Side-chain preferences of a nanobody modelled against a Pedobacter BON domain

A tryptophan, with its broad indole ring, stands out on one helix of the BON domain-containing protein from Pedobacter sp. PACM 27299. This protein was the target for a nanobody (VHH), whose variants were each made from and compared with the best design so far, here called the parent sequence. All structures and effects were predicted, and none was measured.

Target sequence: MKTDEEIRKEVILAIQGEPILNQTELNVVVKDGIVTMMGTVNSSSKKFSAWRIAAGIQSVRAVELEIIVLPALNVNKGDDIKRFF

Starting nanobody: QVQLQESGGGLVQAGGSLRLSCAVSGSISDGDDVGWYRQAPGKQREFVASIMGLGFTNYRDSVKGRFTISRDNAKNTVYLQMNSLKPEDTAVYYCNARVVNARRPNLFYNYWGQGTQVTVSS

Modelled complex:
Amino acid sequence: MKTDEEIRKEVILAIQGEPILNQTELNVVVKDGIVTMMGTVNSSSKKFSAWRIAAGIQSVRAVELEIIVLPALNVNKGDDIKRFF
Amino acid sequence: QVQLQESGGGLVQAGGSLRLSCAVSGSISDGDDVGWYRQAPGKQREFVASIMGLGFTNYRDSVKGRFTISRDNAKNTVYLQMNSLKPEDTAVYYCNARVVNARRPNLFYNYWGQGTQVTVSS
């Protein structure tokens, strides 16, 4: 069974390895197998990608998203809403 | 509590097709996702596809056009149709449910099935 610190390190490494999340700064906290991700991204697809990466790590019981999406001016706001979950 | 049971895995030649099924027991709401991840030996488990209760789908780029996720609400079952299979698709495929907590909507619980092996020979 992975410890919270092992989970945190794996999540951070997986985020760093994802090209879409390159240059995105996300803070990761893990307690009792619950991963909390915090920070700001410029699209809902980046937020969804961060969630998918954390959820795929073994021993993760749940993911809490405290990620704020601050898009550039964007005519496709519906796509961001569609991807937000 | 959600329980997930996969089926439909097997051995297939490159270029072939398989359909995976994930039977869902328990309550899944419109905001919840059911989907598929896969894991090859020695690699991280990776996202493949998901479908939300409202019908919205997402795919990993490498499977777009080859894989199709769908849902049969009457049977409470999610399917992954896998066409044009390649040896690199070889993995254990896991059904996953992401369930939103009603009181804490930023909190998403994970539920996993036991996995089904897909092997694509060259």
């Amino acid at each position: 069974m992975k410890t919270d610190e092992e989970i945190r390190k794996e999540v951070i490494l997986a985020i760093q390895g994802e090209p879409i999340l390159n240059q995105t700064e996300l803070n990761v906290v893990v307690k009792d197998g619950i991963v909390t991700m915090m920070g700001t991204v410029n699209s809902s697809s980046k937020k969804f990608s961060a969630w998918r990466i954390a959820a795929g790590i073994q021993s993760v019981r749940a993911v809490e998203l405290e990620i704020i999406v601050l898009p550039a001016l964007n005519v496709n706001k519906g796509d961001d809403i569609k991807r937000f979950f | 509590q959600v329980q997930l049971q996969e089926s439909g895995g097997g051995l297939v030649q490159a270029g072939g097709s398989l359909r995976l099924s994930c039977a869902v027991s328990g309550s899944i709401s419109d905001g919840d996702d059911v989907g598929w991840y896969r894991q090859a030996p020695g690699k991280q488990r990776e996202f493949v596809a998901s479908i939300m209760g409202l019908g919205f789908t997402n795919y990993r780029d490498s499977v777009k056009g080859r894989f199709t996720i769908s849902r049969d609400n009457a049977k409470n079952t999610v399917y992954l149709q896998m066409n044009s299979l390649k040896p690199e698709d070889t993995a254990v495929y896991y059904c996953n449910a992401r369930v939103v907590n009603a009181r804490r909507p930023n909190l998403f619980y994970n539920y996993w099935g036991q996995g089904t092996q897909v092997t694509v020979s060259s």

Numbering runs sequentially along each chain and follows no antibody scheme. The starting nanobody could not be placed on the target with confidence.

The first variant carried proline in place of Phe108, a residue of the nanobody's third binding loop (CDR3) with no assignable contacts. It underperformed in silico and was set aside. Neither sequence had a reliable binding mode, so contacts could not explain the difference.

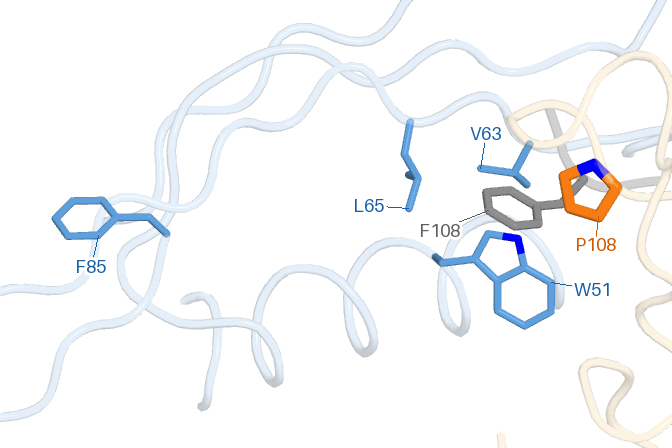
Proline (orange) in place of nanobody Phe108 (gray), with target Trp51, Val63, Leu65 and Phe85 in blue. Throughout, dashed lines are the polar contacts of just the one model drawn; only those that persist from model to model count as bonds in the text.

Aspartate in place of Leu54 in CDR2 was combined with histidine in place of Tyr109 in CDR3, neither old residue having a defined partner. The pair was expected to enhance affinity, and this variant became the parent sequence. The nanobody now had a credible placement, with Asp54 forming a salt bridge to target Arg83 and His109 grazing target Arg61 and Ala62. The charge pair offered a plausible reason, but the two replacements were not tested separately.

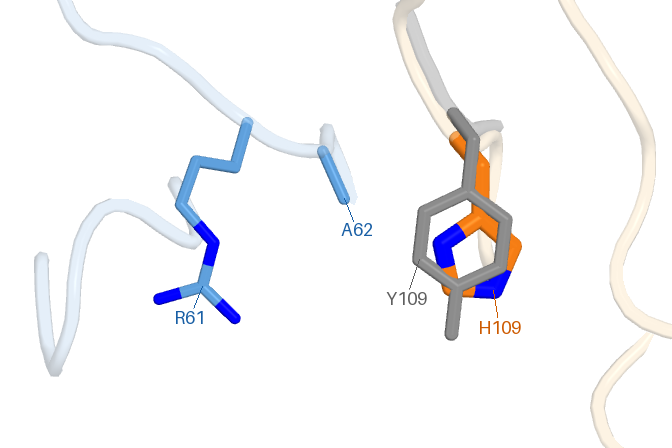
Histidine in place of nanobody Tyr109, with target Arg61 and Ala62.

Tyrosine was then tried in place of Asn110. This CDR3 asparagine hydrogen-bonded to the target backbone at Ala55 and Val60, and both rested against target Arg61 and shared a main-chain hydrogen bond with it. The replacement was computed to be strongly unfavorable, leaving no dependable model of the complex. A bulky ring probably could not reproduce the bonds of a compact amide so close to the target backbone.

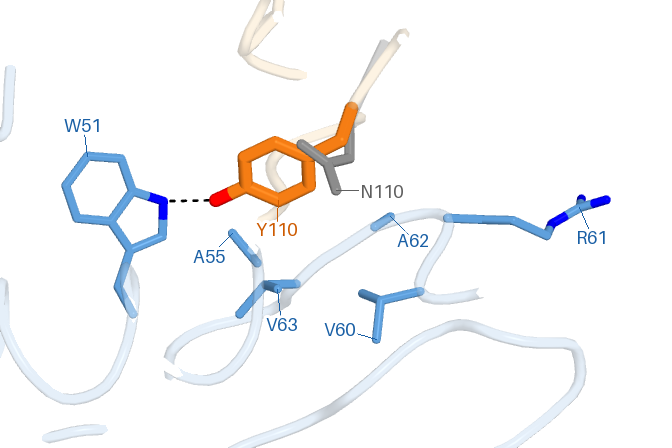
Tyrosine in place of nanobody Asn110, with target Trp51, Ala55 and Val60 to Val63.

Another variant had methionine in place of Leu107, which lay against target Glu64, and aspartate in place of Asn110, the partner of target Ala55, Val60 and Arg61. Together they were expected to reduce affinity sharply, and the nanobody's placement became uncertain. Aspartate resembles asparagine in shape, but its charged side chain cannot donate hydrogen bonds to backbone carbonyls. That may have mattered, although the methionine could also have been responsible.

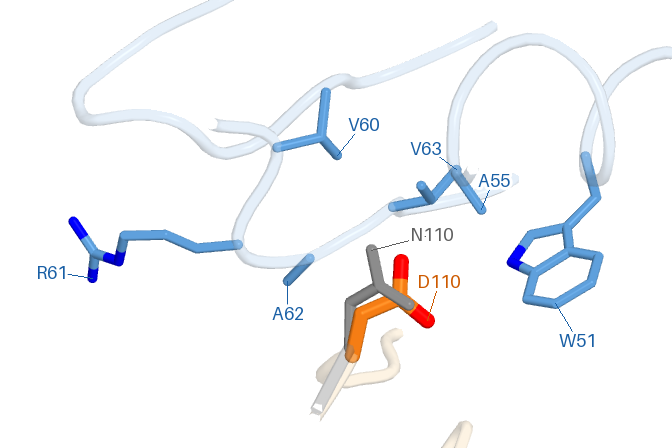
Aspartate in place of nanobody Asn110, laid onto the parent's pose, with target Ala55, Val60 and Arg61.

Leucine in place of Phe108 altered a residue that now packed against target Leu65 and Phe85 and made a main-chain hydrogen bond with target Val63. This variant underperformed by a wide margin in silico and had no reliable binding mode. Since leucine is also hydrophobic, the position seemed to need the size or flat face of an aromatic ring.

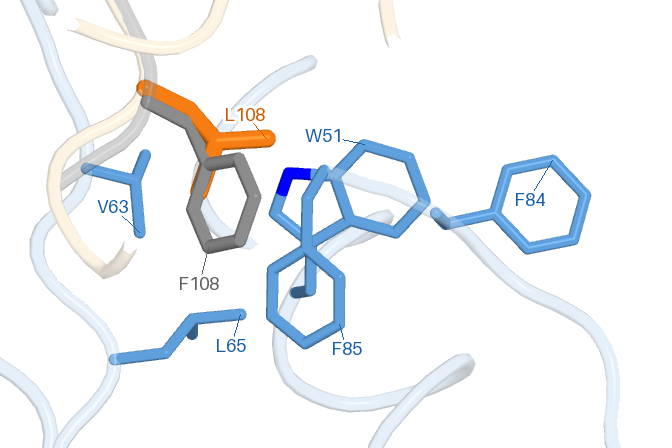
Leucine in place of nanobody Phe108, with target Trp51, Val63, Leu65, Phe84 and Phe85.

Tryptophan in place of Phe108 changed the same contact with target Val63, Leu65 and Phe85. It was expected to enhance affinity greatly and entered the parent sequence. The new residue kept the main-chain bond and packed against target Trp51 and Leu65, so its larger ring probably bridged helix and strand more effectively. Elsewhere, nanobody Asp33 met target Trp51, framework Tyr37 hydrogen-bonded to the backbone of target Arg52, and nanobody Arg98 exchanged contact with target Phe84 for Ala55.

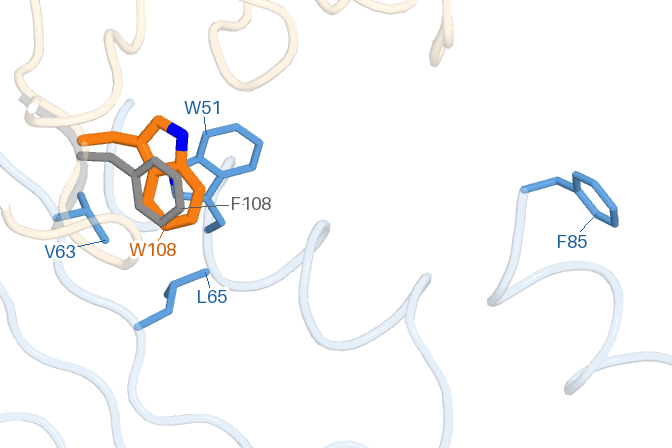
Tryptophan in place of nanobody Phe108, with target Trp51, Val63, Leu65 and Phe85.

In CDR3, phenylalanine in place of Arg104 was paired with leucine in place of Asn110. The arginine had formed a salt bridge with target Glu64, while the asparagine bonded to the target backbone. The combination was expected to hurt. Phe104 found no stable partner, and Leu110 packed against target Ala55, Val60 and Arg61, keeping the main-chain bond but lacking the side-chain hydrogen bonds. Lost polar interactions at either position could have accounted for the result.

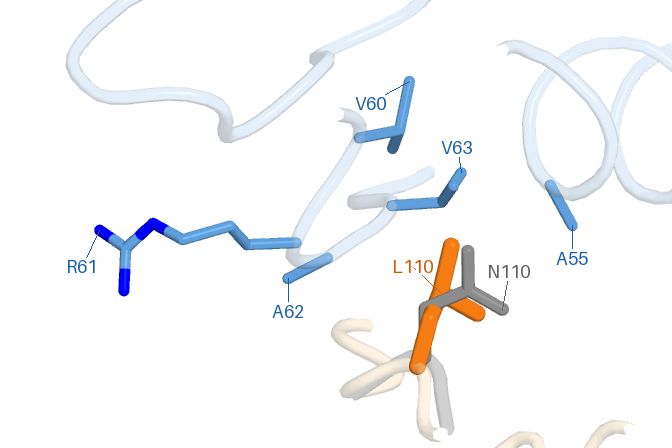
Leucine in place of nanobody Asn110, with target Ala55 and Val60 to Val63.

The next variant put phenylalanine in place of Met52, a CDR2 residue lying against target Trp51. This was computed to be highly unfavorable, and the complex could no longer be modelled confidently. Flexible methionine may have fitted around the indole in a way that a rigid ring could not.

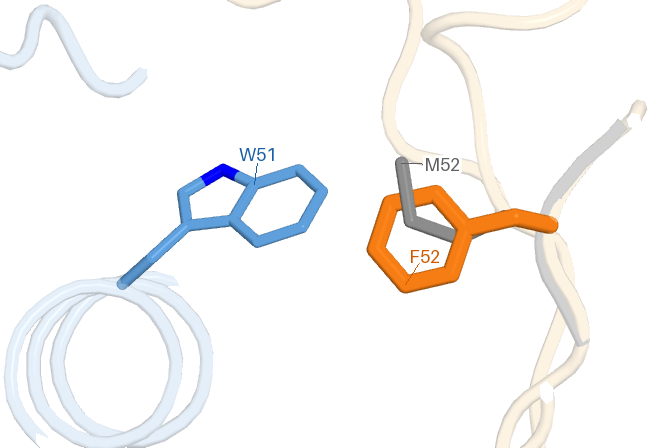
Phenylalanine in place of nanobody Met52, laid onto the parent's pose, with target Trp51.

Serine was introduced in place of Asp33, the CDR1 residue that also leaned on target Trp51. The replacement was expected to reduce affinity markedly. Ser33 only brushed target Phe85, and nanobody Arg98, Asn110 and Trp112 lost their packing against target Ala55, Arg61 and Gly56, respectively. These scattered losses suggested that the aspartate helped seat the nanobody as a whole.

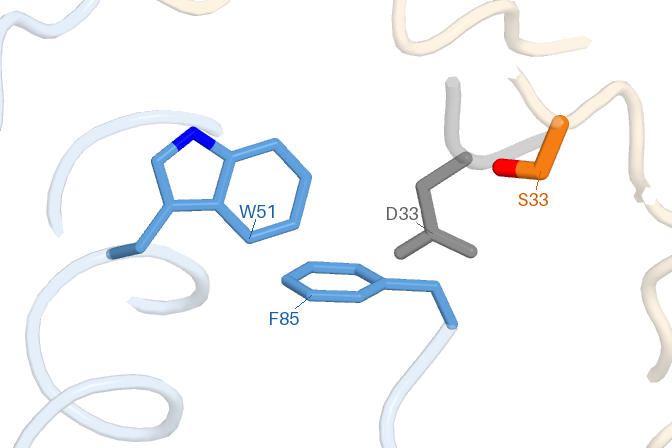
Serine in place of nanobody Asp33, with target Trp51 and Phe85.

Leucine in place of Asn106 changed a CDR3 residue whose main chain hydrogen-bonded to that of target Leu65. In silico, the variant underperformed severely, with no trustworthy placement. The old contact did not explain this, because leucine has the same backbone groups, but the polar side chain may have helped hold the loop alongside the target strand.

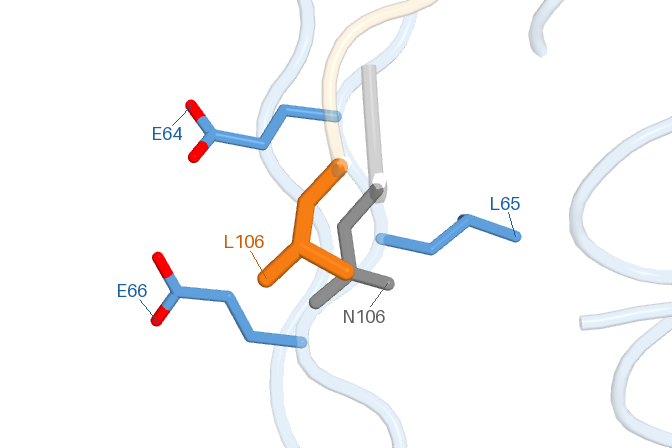
Leucine in place of nanobody Asn106, with target Glu64, Leu65 and Glu66.

Tyrosine in place of Asn110 recurred in the parent sequence containing Trp108, where the asparagine retained its hydrogen bonds and packed against target Ala55 as well as Arg61. It was again expected to hurt greatly. The binding mode became unresolved, suggesting that improved packing nearby could not compensate for exchanging the amide for a large ring.

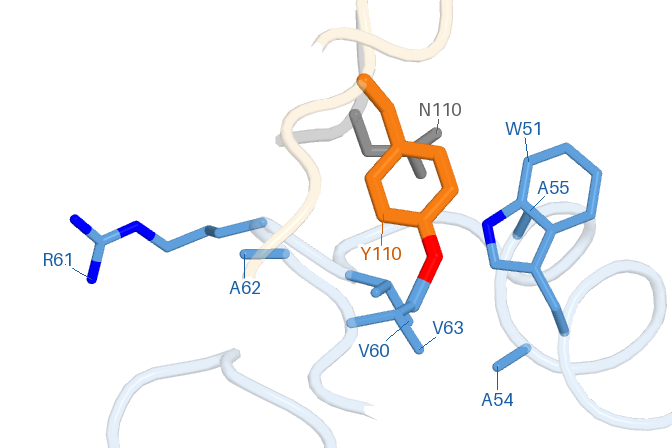
Tyrosine in place of nanobody Asn110, with target Trp51, Ala54, Ala55 and Val60 to Val63.

Near the start of CDR3, phenylalanine was tried in place of Arg98, which rested on target Trp51 and Ala55. The replacement was computed to be unfavorable. Yet the ring kept both contacts and reached target Val63, while nanobody Asp33 gained a salt bridge with target Arg52. The contacts thus left the result unexplained, although a rigid ring may have fitted awkwardly against the helix.

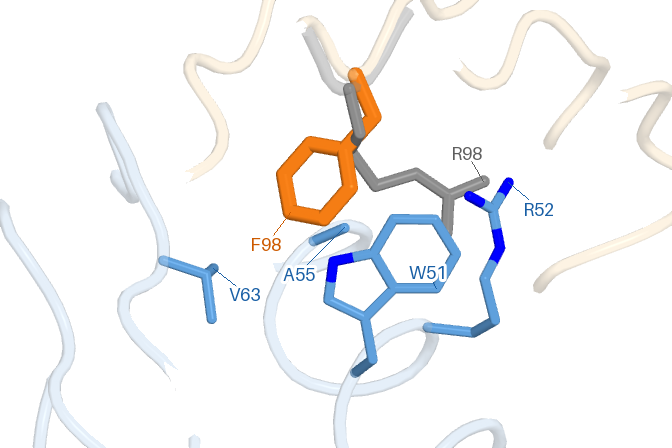
Phenylalanine in place of nanobody Arg98, with target Trp51, Arg52, Ala55 and Val63.

Glycine in place of Asp33 removed the side chain beside target Trp51. The variant underperformed in silico, though less severely than the serine variant. Gly33 made only glancing contact with target Phe85, which nanobody Phe47 and Met52 now touched, the latter also reaching target Lys82. Meanwhile, nanobody Tyr37 lost its bond to target Arg52, and Trp108 its packing against target Leu65. Without the aspartate, the interface again appeared to shift.

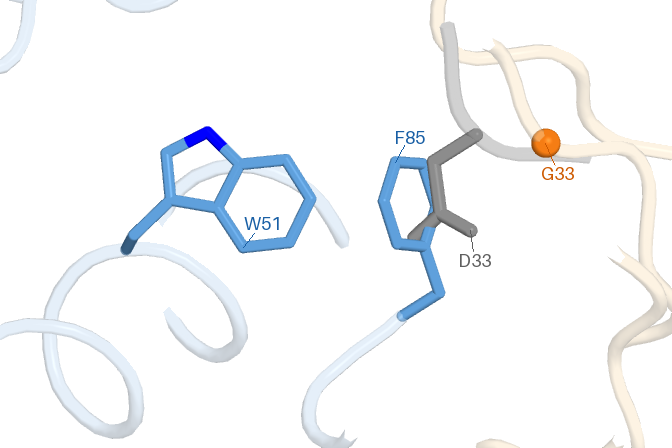
Glycine in place of nanobody Asp33, with target Trp51 and Phe85.

In CDR2, glycine was put in place of Phe56, which had no persistent target contact. This was expected to reduce affinity. Glycine had no such contact either, so the interface offered no explanation, though added loop flexibility was one possibility.

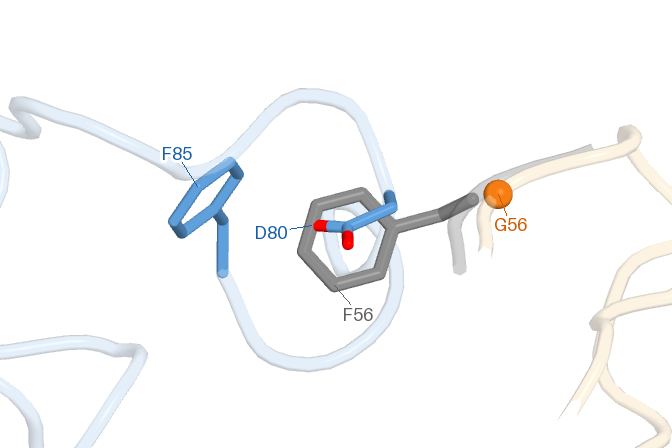
Glycine in place of nanobody Phe56, with target Asp80 and Phe85.

Asparagine in place of Ser50 altered another CDR2 residue without a steady partner on the target. It was computed to be very unfavorable. Asn50 scarcely reached target Phe48, and although nanobody His109 settled against target Ala62, Trp108 lost its packing on target Trp51, as did Arg98 and Asn110 on target Ala55. The larger side chain may have nudged the nanobody away from the helix.

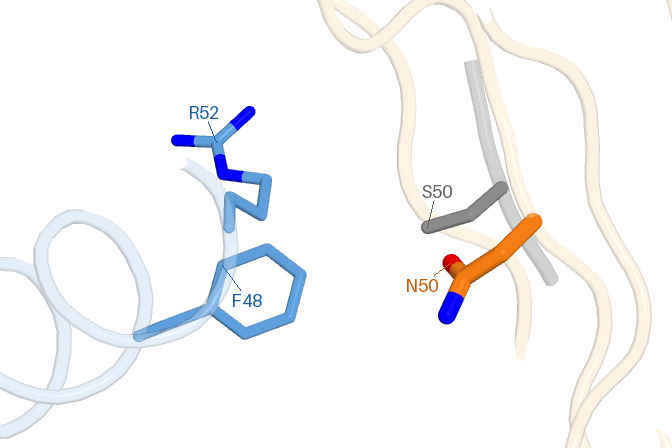
Asparagine in place of nanobody Ser50, with target Phe48 and Arg52.

Leucine was tried in place of Arg98, the CDR3 neighbor of target Trp51 and Ala55. This variant outperformed the parent sequence in silico and succeeded it. Leu98 kept both contacts and added target Arg52, which nanobody Asp33 now engaged through packing, a backbone hydrogen bond and a salt bridge. Removing a positive charge probably made the region more hospitable to the target arginine. Because phenylalanine had also permitted that salt bridge, leucine's smaller aliphatic shape seemed to matter too.

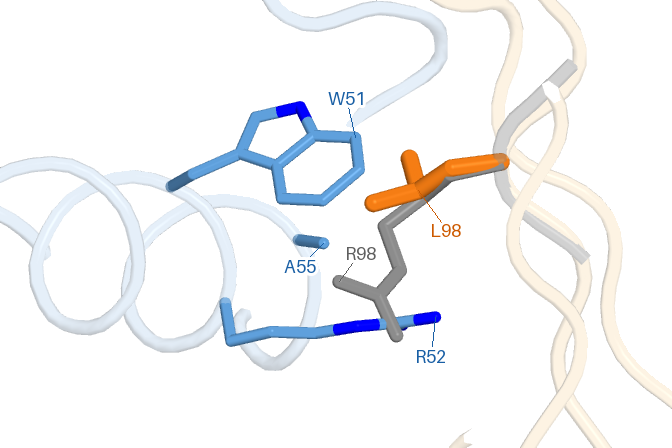
Leucine in place of nanobody Arg98, with target Trp51, Arg52 and Ala55.

A further variant combined glycine in place of Asp30, a CDR1 residue that skimmed target Phe84, with serine in place of His109, which lightly touched target Arg61 and Ala62. Affinity was expected to remain about the same, and the parent sequence was retained. Gly30 had no lasting contact and Ser109 kept the same faint ones, consistent with both side chains being peripheral.

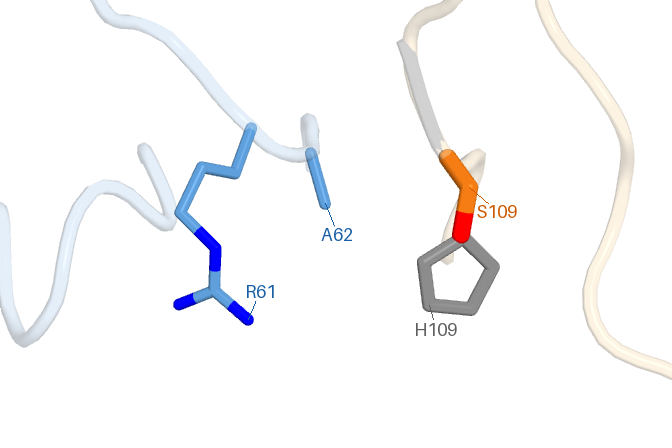
Serine in place of nanobody His109, with target Arg61 and Ala62.

The best design overall carried Asp54, Leu98, Trp108 and His109. It far outperformed the starting nanobody in silico, and its interface was predicted with confidence.

Final nanobody: QVQLQESGGGLVQAGGSLRLSCAVSGSISDGDDVGWYRQAPGKQREFVASIMGDGFTNYRDSVKGRFTISRDNAKNTVYLQMNSLKPEDTAVYYCNALVVNARRPNLWHNYWGQGTQVTVSS

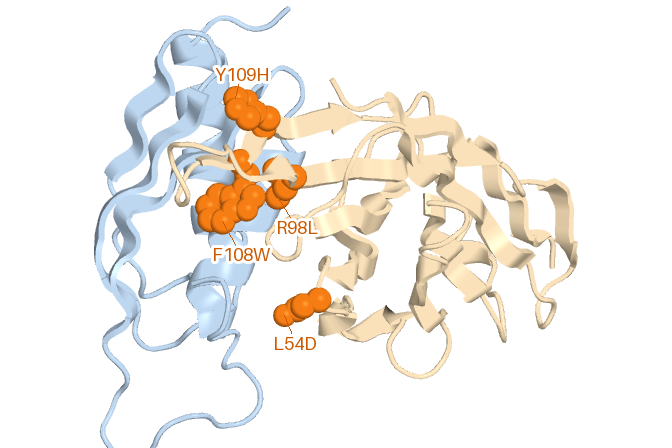
The final complex, with the target pale blue, the nanobody pale orange and the side chains that differ from the start as orange spheres.

The predictions favored a binder that paired CDR3 with the target's backbone while covering the neighboring helix. Nanobody Asn106, Trp108 and Asn110 made main-chain hydrogen bonds with target Leu65, Val63 and Arg61, respectively. Position 108 preferred a large aromatic ring, which in the final model touched target Trp51, Leu65 and Phe85. Positions 106 and 110 were best served by asparagine, whose amide also bonded to the target backbone.

Against the helix, the models favored aliphatic leucine at nanobody position 98, flexible methionine at 52 and aspartate at 33. All three met target Trp51, and the aspartate joined nanobody Tyr37 and Asn96 in bonding to target Arg52. Salt bridges from nanobody Asp54 to target Arg83 and from nanobody Arg104 to target Glu64 added complementary charges, although neither was tested alone.

On the nanobody, the predictions argued against leucine or proline at 108, phenylalanine at 52 or 98, bulky or hydrophobic substitutes for Asn106 and Asn110, and shortening Asp33. They also favored keeping Ser50 small and retaining Phe56, which touched target Ile81 in the final model. Sparse contact was therefore an unreliable sign that a position was free to vary.